Fitting a nanobody to an acidic helical surface

A surface crowded with carboxylates poses a chemical problem for a binder. Those groups are well solvated, so covering them is costly unless salt bridges or hydrogen bonds replace the lost water, while the nonpolar patches between them need close packing. The site here, on a core-binding (CB) domain-containing protein from Herpetosiphon, was such a mixture, set mostly on helices. All structures and binding effects below are model predictions, and experiments might show something different.

Target sequence: MTMQELLVHERTLLGALDSFAGTLVRTRPQLAADYNEYLDDFAQRWIDSGYPNELDSISTYWVQAYLSSLSLAQREVAKAALHSFFDWAVSQGLIDQAPLSGGYLS

Starting nanobody: QVQLQESGGGLVQAGGSLRLSCTTSGFTFLIQAISWFRQAPGEEREFVGRIRIAIGFARYADSVKGRFTISRDNAKNTFYLQMNSLKTEDTAVYYCAALPPYGSGKYWGQGTQVTVSS

This is the structural model for those sequences.
């Protein structure tokens, strides 16, 4: 695998999630399993709905729809996982803005 | 030409085991994940499990958790679904799928029939 292929892979939704999983294990080991479960479920539903494996195409409306589809107990953990992931993605320069700005609008 | 090919399906008694294979070929990109789905007649296709290839993380549907395991053989571009403690409810056509790194949709295999009799 070339360096260029690694850089392209990291910018995909699944590639970014793989990189974030490594960060989670190091910084929040007690949460890593739960967060990875919800982040993978989110990615699965995004891709299964016909959307591309592209991090920067995810909309705030889709994130809210996903969260609304979960039970109240699951929603709290999933929201924390998505906030952590997208904030991390912004901090890494992978996207310009987290698709979670609905919290600011409320 | 991009291909996925499932094999290993068949007839098995409840409580038994089967191992399905998904052989990948013709891919010009790194596969990030392999998913297994199943579809019983008259029902929608149901997620069974997925493995994230780079980190080895696997996730399973609740209905199969603890009974099914996804693994791989790096040397052969082959992924496995080990199905243990099979139930009649597991009867379905099983599909593997791979995602392209960009764009939408999935690459699907043709499916392999699993029939669990009591």
């Amino acid at each position: 695998m070339t360096m260029q292929e690694l850089l392209v892979h990291e910018r995909t939704l699944l590639g970014a999630l793989d990189s974030f999983a490594g960060t989670l294990v190091r910084t929040r080991p007690q949460l890593a399993a739960d967060y990875n479960e919800y982040l993978d479920d989110f990615a699965q539903r995004w891709i299964d709905s016909g959307y591309p494996n592209e991090l920067d195409s995810i909309s705030t409306y889709w994130v809210q729809a996903y969260l609304s589809s979960l039970s109240l107990a699951q929603r709290e953990v999933a929201k924390a996982a998505l906030h952590s992931f997208f904030d991390w993605a912004v901090s890494q320069g992978l996207i310009d803005q987290a698709p979670l700005s609905g919290g600011y609008l409320s | 030409q991009v291909q996925l090919q499932e094999s290993g399906g068949g007839l098995v008694q409840a409580g038994g085991s089967l191992r399905l294979s998904c052989t990948t070929s013709g891919f010009t990109f790194l596969i990030q994940a392999i998913s297994w789905f199943r579809q019983a007649p008259g029902e929608e296709r149901e997620f069974v499990g997925r493995i994230r290839i780079a980190i080895g993380f696997a996730r399973y549907a609740d209905s199969v958790k603890g009974r099914f395991t996804i693994s791989r053989d790096n040397a052969k571009n082959t992924f496995y679904l080990q199905m243990n403690s099979l139930k009649t409810e597991d009867t379905a056509v099983y599909y593997c799928a791979a995602l392209p790194p960009y764009g939408s949709g999935k690459y699907w295999g043709q499916g392999t029939q699993v029939t669990v009799s009591s």

Residues are numbered sequentially along each chain, not by an antibody scheme. At the start, the nanobody's CDR2 residues Arg50, Arg52 and Arg59 formed salt bridges with target Asp40, with Arg52 also reaching Asp18 and Arg59 reaching Asp41. CDR1 and CDR3 covered the region around target His9, Thr12, Leu14 and Asn53. Each mutant was made from, and compared with, the best design so far, called the baseline.

P100D, in CDR3, was predicted to be harmless but no help. The proline had only grazed target Asn53, and the aspartate found no lasting partner, although the binder's Leu99 now packed against Asn53. Position 100 appeared to contribute little directly, and the starting design remained the baseline.

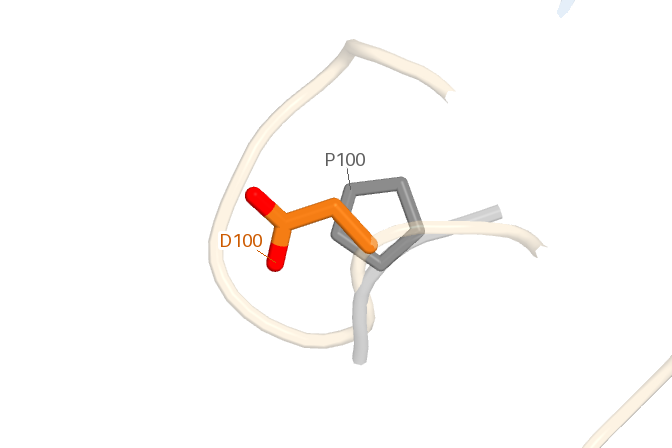
P100D is shown with the old side chain in gray and the new one in orange; target residues, blue in the close-ups, are too distant to appear here. Throughout, dashed lines are the polar contacts of just the one model drawn; a bond that most other predictions lack is treated as absent in the text.

The CDR1 mutant Q32Y was predicted to bind more tightly. Gln32 had hydrogen-bonded to target His9, Thr12 and Asn53 and rested against His9 and Leu14. The tyrosine instead lay against Leu14 and Asp18 and hydrogen-bonded to Asp40. The pose shifted: binder Ile55 reached target Ala21 and Asn36, and the backbone of binder Pro101 bonded to target Thr12, while binder Leu30 left target Met1 and His9. Tyrosine probably suited this spot because it can cover a leucine and offer a hydroxyl to a carboxylate at once. Q32Y joined the baseline.

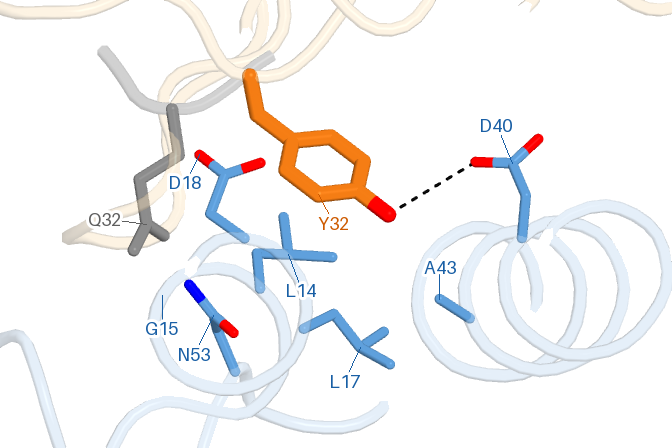
Q32Y is shown among target Leu14, Asp18, Asp40 and Asn53.

Y102F, in CDR3, was predicted to diminish binding greatly. Tyr102 had rested on target His9, Thr12 and Gly15, whereas the phenylalanine touched Met1 and His9. Removing the hydroxyl seems to have let the ring settle elsewhere, but Tyr102 had no hydrogen bond to the target in the baseline, so the contacts do not fully explain so large a loss.

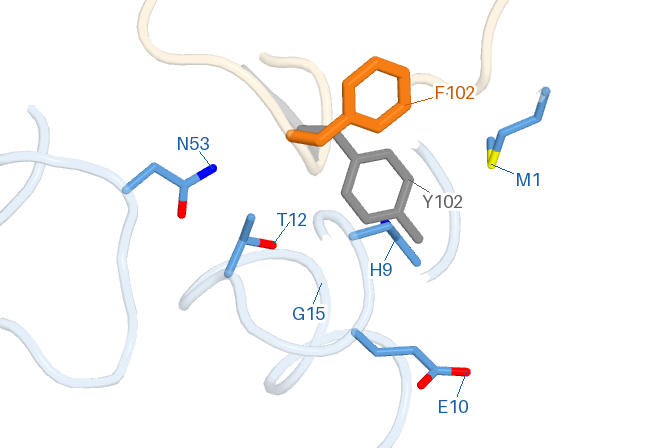
Y102F appears beside target Met1, His9, Thr12 and Gly15.

The CDR2 mutant R59H was inferior by the score. Arg59 had formed salt bridges with target Asp40 and Asp41, while the histidine merely leaned on Glu37 and Asp40. Histidine is shorter and mostly uncharged at neutral pH, which likely made it a poor partner for these acids. A new contact between binder Ile55 and target Val25 did not compensate.

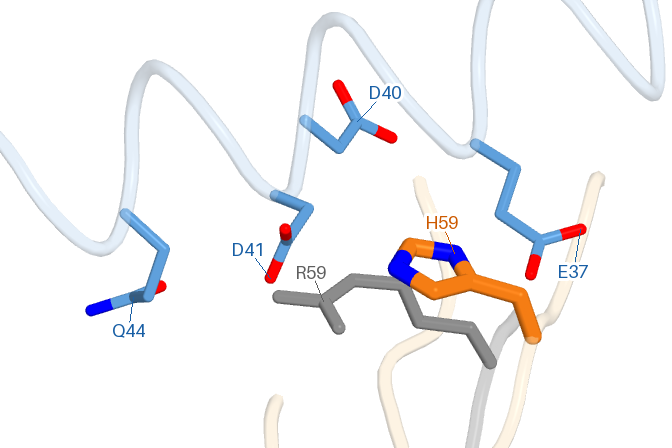
R59H is drawn with target Glu37, Asp40, Asp41 and Gln44.

Y32E/Y102W was expected to hurt severely. The mutant could not be placed reliably on the target, so there were no new contacts to read. Glutamate would bring negative charge close to target Asp18 and Asp40, and tryptophan might fit poorly by His9 and Thr12, but the two effects could not be separated.

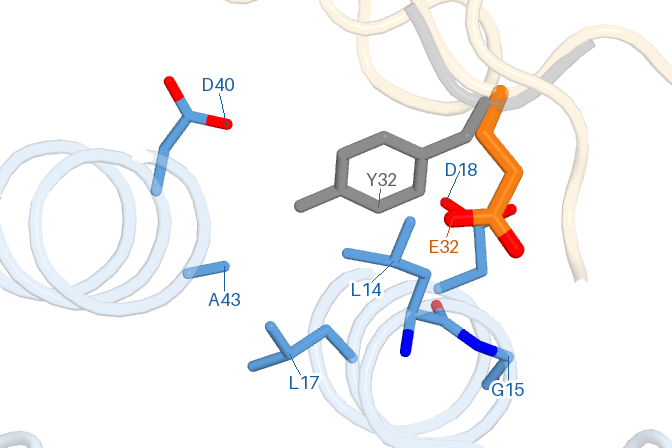
Y32E is laid onto the earlier design's pose, near target Leu14, Asp18 and Asp40.

With Y32N, the nanobody was predicted to bind much more weakly. No dependable binding arrangement emerged. Asparagine can donate hydrogen bonds, but it is probably too short to cover target Leu14 and reach Asp40 as the tyrosine did. The baseline kept Tyr32.

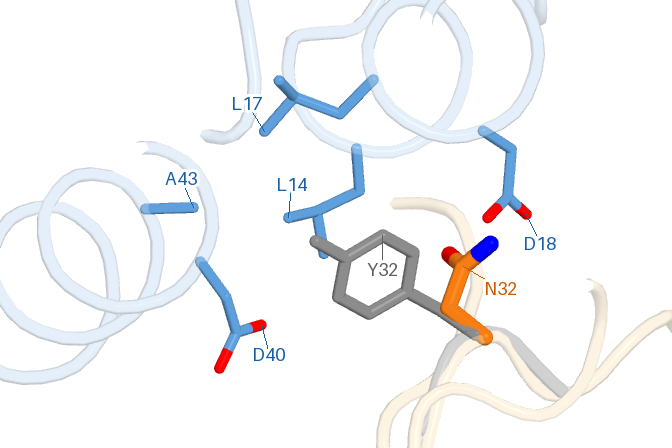
Y32N is overlaid on the earlier design's pose, with target Leu14, Leu17, Asp18 and Asp40.

Y102N was predicted to be very harmful. The geometry of the complex became uncertain once the ring that had lain on target His9, Thr12 and Gly15 was gone. Together with Y102F, this suggested that neither a ring alone nor a small polar group sufficed at position 102. Tyrosine supplies both bulk and polarity.

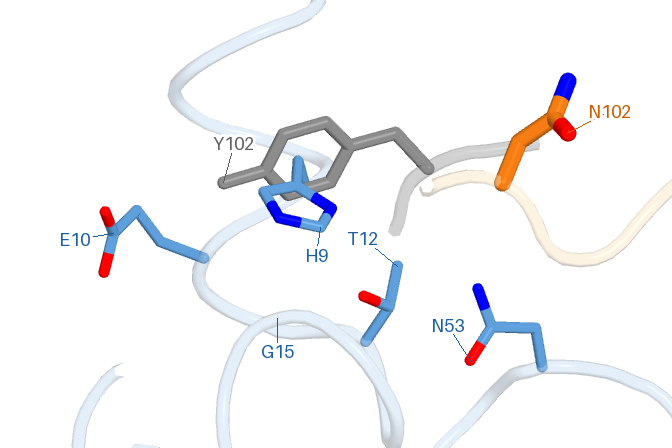
Y102N is shown with target His9, Thr12, Gly15 and Asn53.

By the score, Y32K/R52W was far inferior. It gave no trustworthy model of the complex. In the baseline, Arg52 formed a salt bridge with target Asp18, hydrogen-bonded to the backbone of Leu17 and lay against Asp40. Lysine at position 32 might seem a match for these acids, but the pair of changes removed both the tyrosine ring and the arginine's charged group, and either loss could have been responsible.

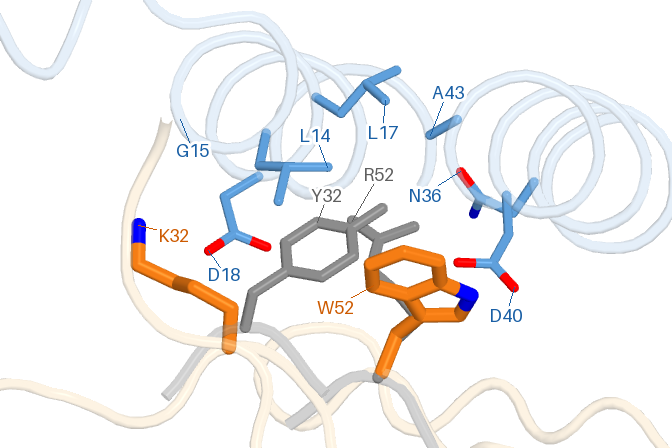
Y32K/R52W is laid onto the earlier design's pose, among target Leu14, Leu17, Asp18 and Asp40.

R59Y/Y102Q was predicted to diminish binding sharply. The nanobody's position on the target was left unresolved. One change removed the charge facing target Asp40 and Asp41, and the other removed the ring beside His9. Both positions had been sensitive to single changes, so both may have contributed.

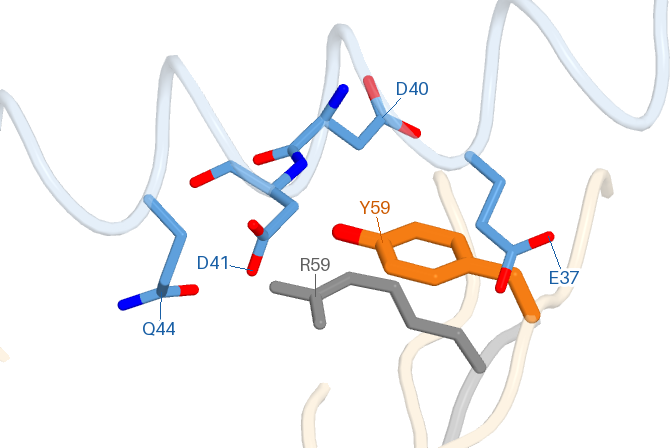
R59Y appears with target Glu37, Asp40, Asp41 and Gln44.

The double change Y32W/R52W was expected to hurt badly. No reliable interface was modelled. Tryptophan kept position 32 aromatic, but it is bulkier than tyrosine and lacks the hydroxyl, and at position 52 it could not form a salt bridge with target Asp18. Neither tryptophan was tried alone, so their shares of the loss remained unknown.

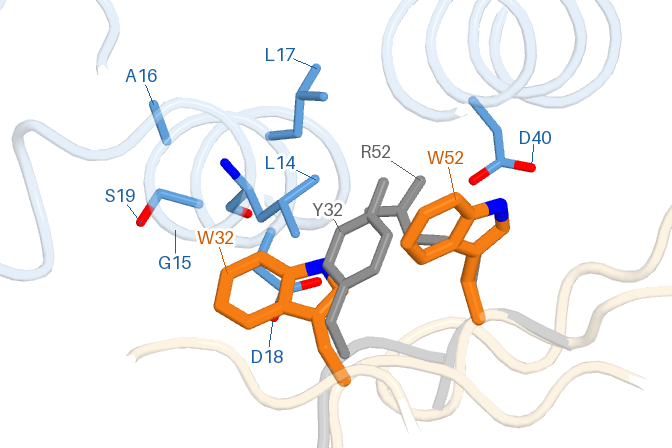
Y32W/R52W is overlaid on the earlier design's pose, beside target Leu14, Leu17, Asp18 and Asp40.

The R59N mutant was predicted to bind more weakly. Asparagine only brushed target Glu37 and Asp40, and the salt bridges to Asp40 and Asp41 disappeared. As with histidine, a polar side chain without arginine's reach and charge seemed insufficient.

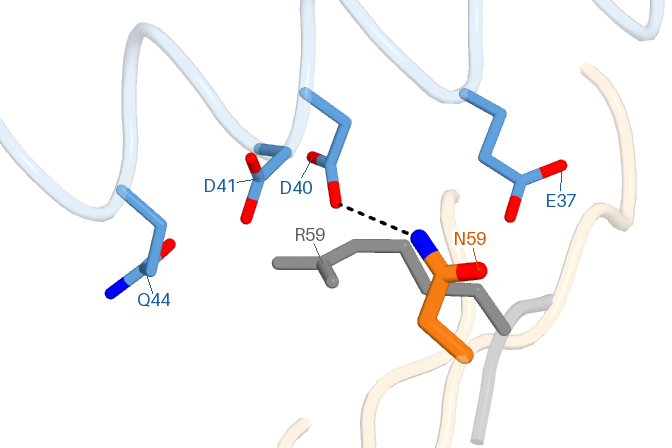
Target Glu37, Asp40, Asp41 and Gln44 are drawn around R59N.

R52Y was predicted to be highly harmful. The mutant had no well-defined placement on the target. The likely cost was the salt bridge to target Asp18, perhaps compounded by putting a rigid ring where a flexible chain had reached the Leu17 backbone. The baseline still carried only Q32Y.

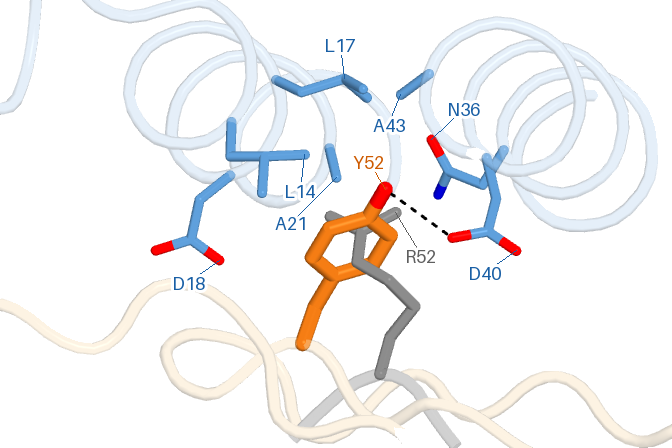
R52Y is shown among target Leu14, Leu17, Asp18 and Asp40.

F57R, in CDR2, was inferior by the score. Phe57 had packed against target Asn36 and Glu37, whereas the arginine only skimmed Ala33 and Glu37 and formed no salt bridge. Binder Leu99 gained contact with target Ile47, but the lost packing apparently mattered more. Adding positive charge near an acid does not guarantee that the two will pair.

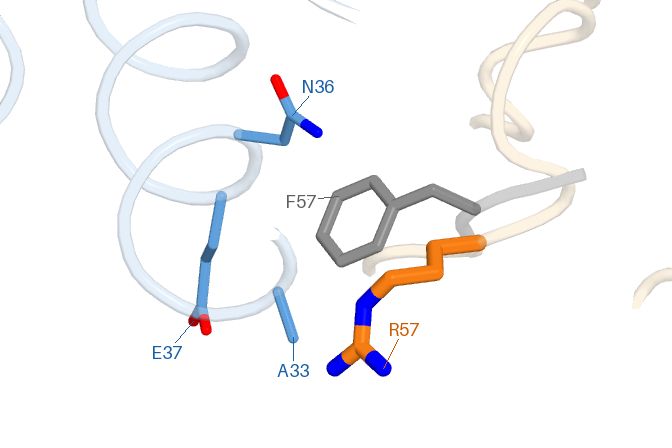
F57R is drawn beside target Ala33, Asn36 and Glu37.

P101I/S104G, in CDR3, was predicted to boost binding. Pro101 had touched target Leu14 and made backbone hydrogen bonds to Thr12, Gly15 and Asn53. Isoleucine kept the bond to Asn53 and packed against Asp18. Ser104 had had no steady partner, and the glycine lightly touched target Ile47. Elsewhere, binder Lys106 gained a hydrogen bond to target Gln44 as binder Arg50 lost one, and binder Arg59 lost its salt bridge to target Asp41. Removing a proline and adding a glycine may have let the loop settle more comfortably, though neither change could be credited alone. Both entered the baseline.

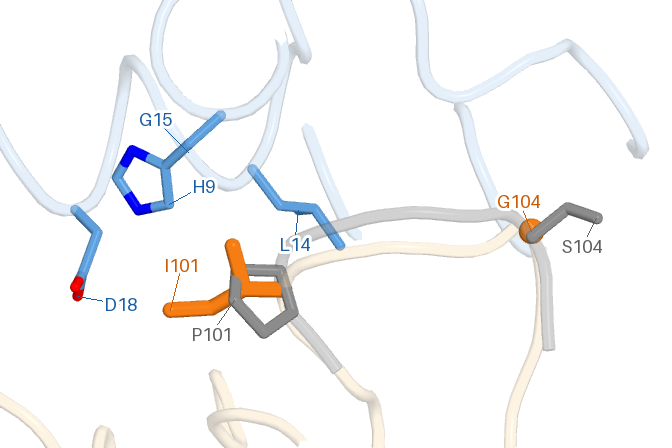
P101I/S104G is shown with target His9, Leu14, Gly15 and Asp18.

I55V, in CDR2, left predicted binding about the same. Valine, one carbon smaller, kept the contact with target Ala21 and gave up the one with Asn36, which suggested that the latter mattered little. The baseline retained Ile55.

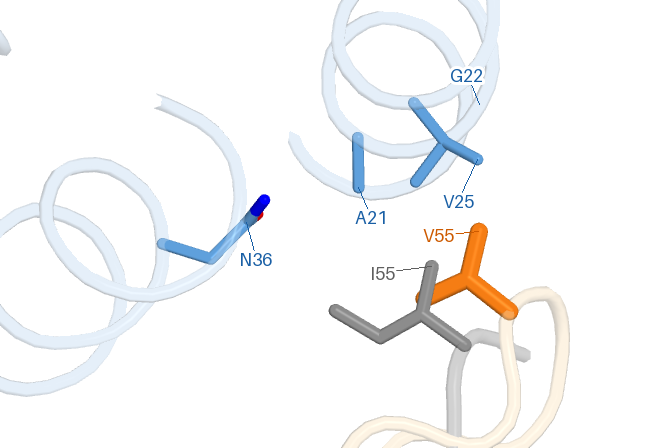
I55V appears near target Ala21, Gly22, Val25 and Asn36.

The CDR3 mutant K106Y was predicted to bind much more tightly. Lys106 had formed a salt bridge with target Asp48 and a hydrogen bond with Gln44. Tyrosine both hydrogen-bonded to Asp48 and packed against it. Packing was also regained by binder Leu30 on target Met1, binder Tyr32 on target Asp18 and binder Phe47 on target Gln44, while contacts from binder Ile55 to target Asn36 and binder Phe57 to target Ala32 lapsed. A flexible lysine's salt bridge can be worth little in water, and the ring may have seated the whole interface better. K106Y was carried forward.

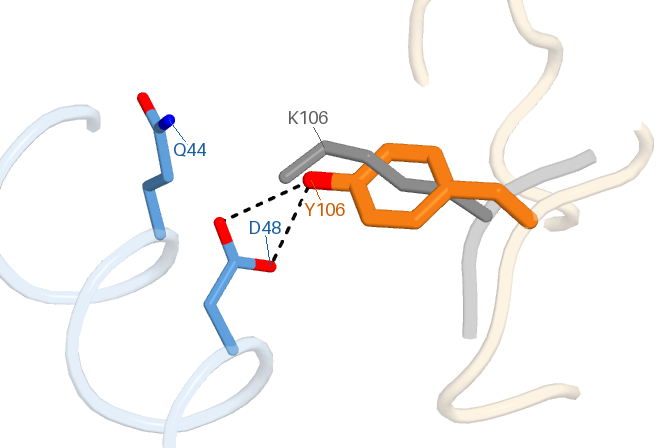
K106Y is drawn with target Gln44 and Asp48.

R59K was expected to hurt greatly. In this baseline, Arg59 formed salt bridges with target Asp40 and Asp41, hydrogen-bonded to Gln44 and packed along Glu37 and both aspartates. Lysine kept only the bridge to Asp41. Binder Lys65 also lost its salt bridge to target Glu37, and binder Tyr106 its packing on target Asp48. Charge alone appeared inadequate, probably because arginine's broad guanidinium group can engage several neighbors at once. Arg59 stayed.

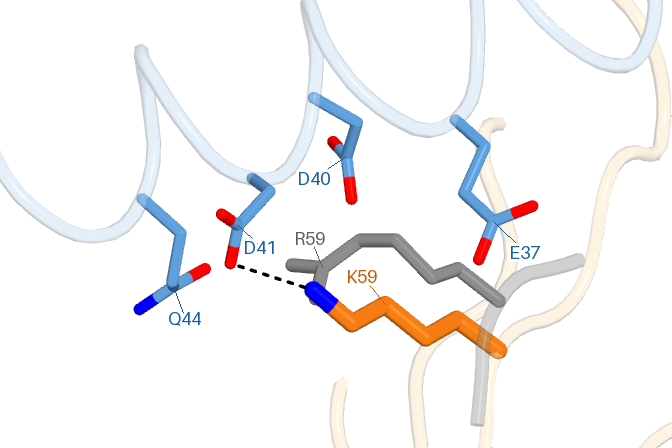
R59K is shown facing target Glu37, Asp40, Asp41 and Gln44.

Y32N, made this time on the baseline with the altered CDR3, was far inferior by the score. Again no credible complex emerged. The gains elsewhere apparently could not replace the tyrosine's packing on target Leu14 and Asp18 or its hydrogen bond to Asp40.

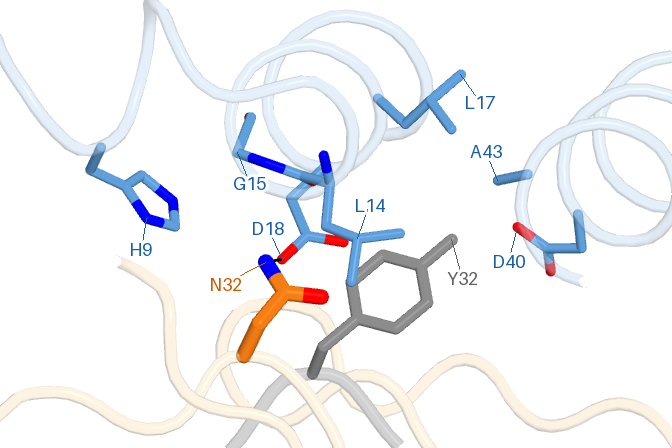
Y32N appears among target His9, Leu14, Asp18 and Asp40.

The best design overall was Q32Y/P101I/S104G/K106Y. It was predicted to bind much more tightly than the starting nanobody, and its interface was modelled with confidence.

Final nanobody: QVQLQESGGGLVQAGGSLRLSCTTSGFTFLIYAISWFRQAPGEEREFVGRIRIAIGFARYADSVKGRFTISRDNAKNTFYLQMNSLKTEDTAVYYCAALPIYGGGYYWGQGTQVTVSS

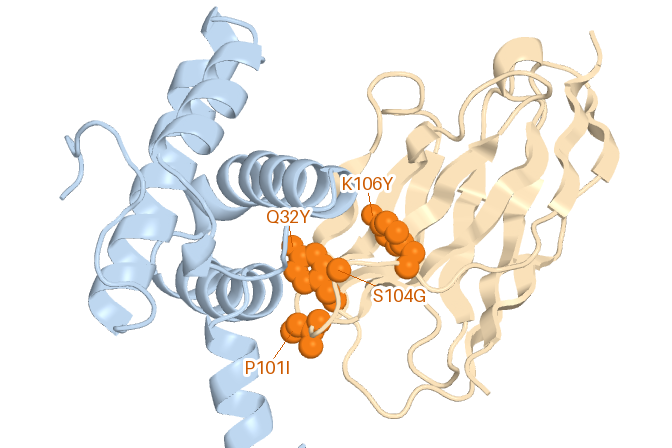
The whole final complex is shown with the target in pale blue, the binder in pale orange and the side chains that differ from the start as orange spheres.

For this target, the predictions favor a binder that meets the central acids with arginines. In the final model, binder Arg50 paired with target Asp40, Arg52 with Asp18 and Asp40, and Arg59 with Asp40 and Asp41. Arg50 was never varied, but every mutant that replaced either of the others fared worse, even with lysine at position 59.

Around that charged core, the predictions favor tyrosines: at binder position 32 to cover target Leu14 and bond to Asp40, at 102 to lie against His9, and at 106 to pack against and bond to Asp48. They also favor the binder's Phe57 for packing, and Ile101 with Gly104 as a pair, while tolerating aspartate at 100 and valine at 55. The changes to avoid are small polar residues at 32 or 102, loss of the hydroxyl at 102, aromatic rings at 52, shorter side chains at 59, and trading the ring at 57 for a charge that finds no partner.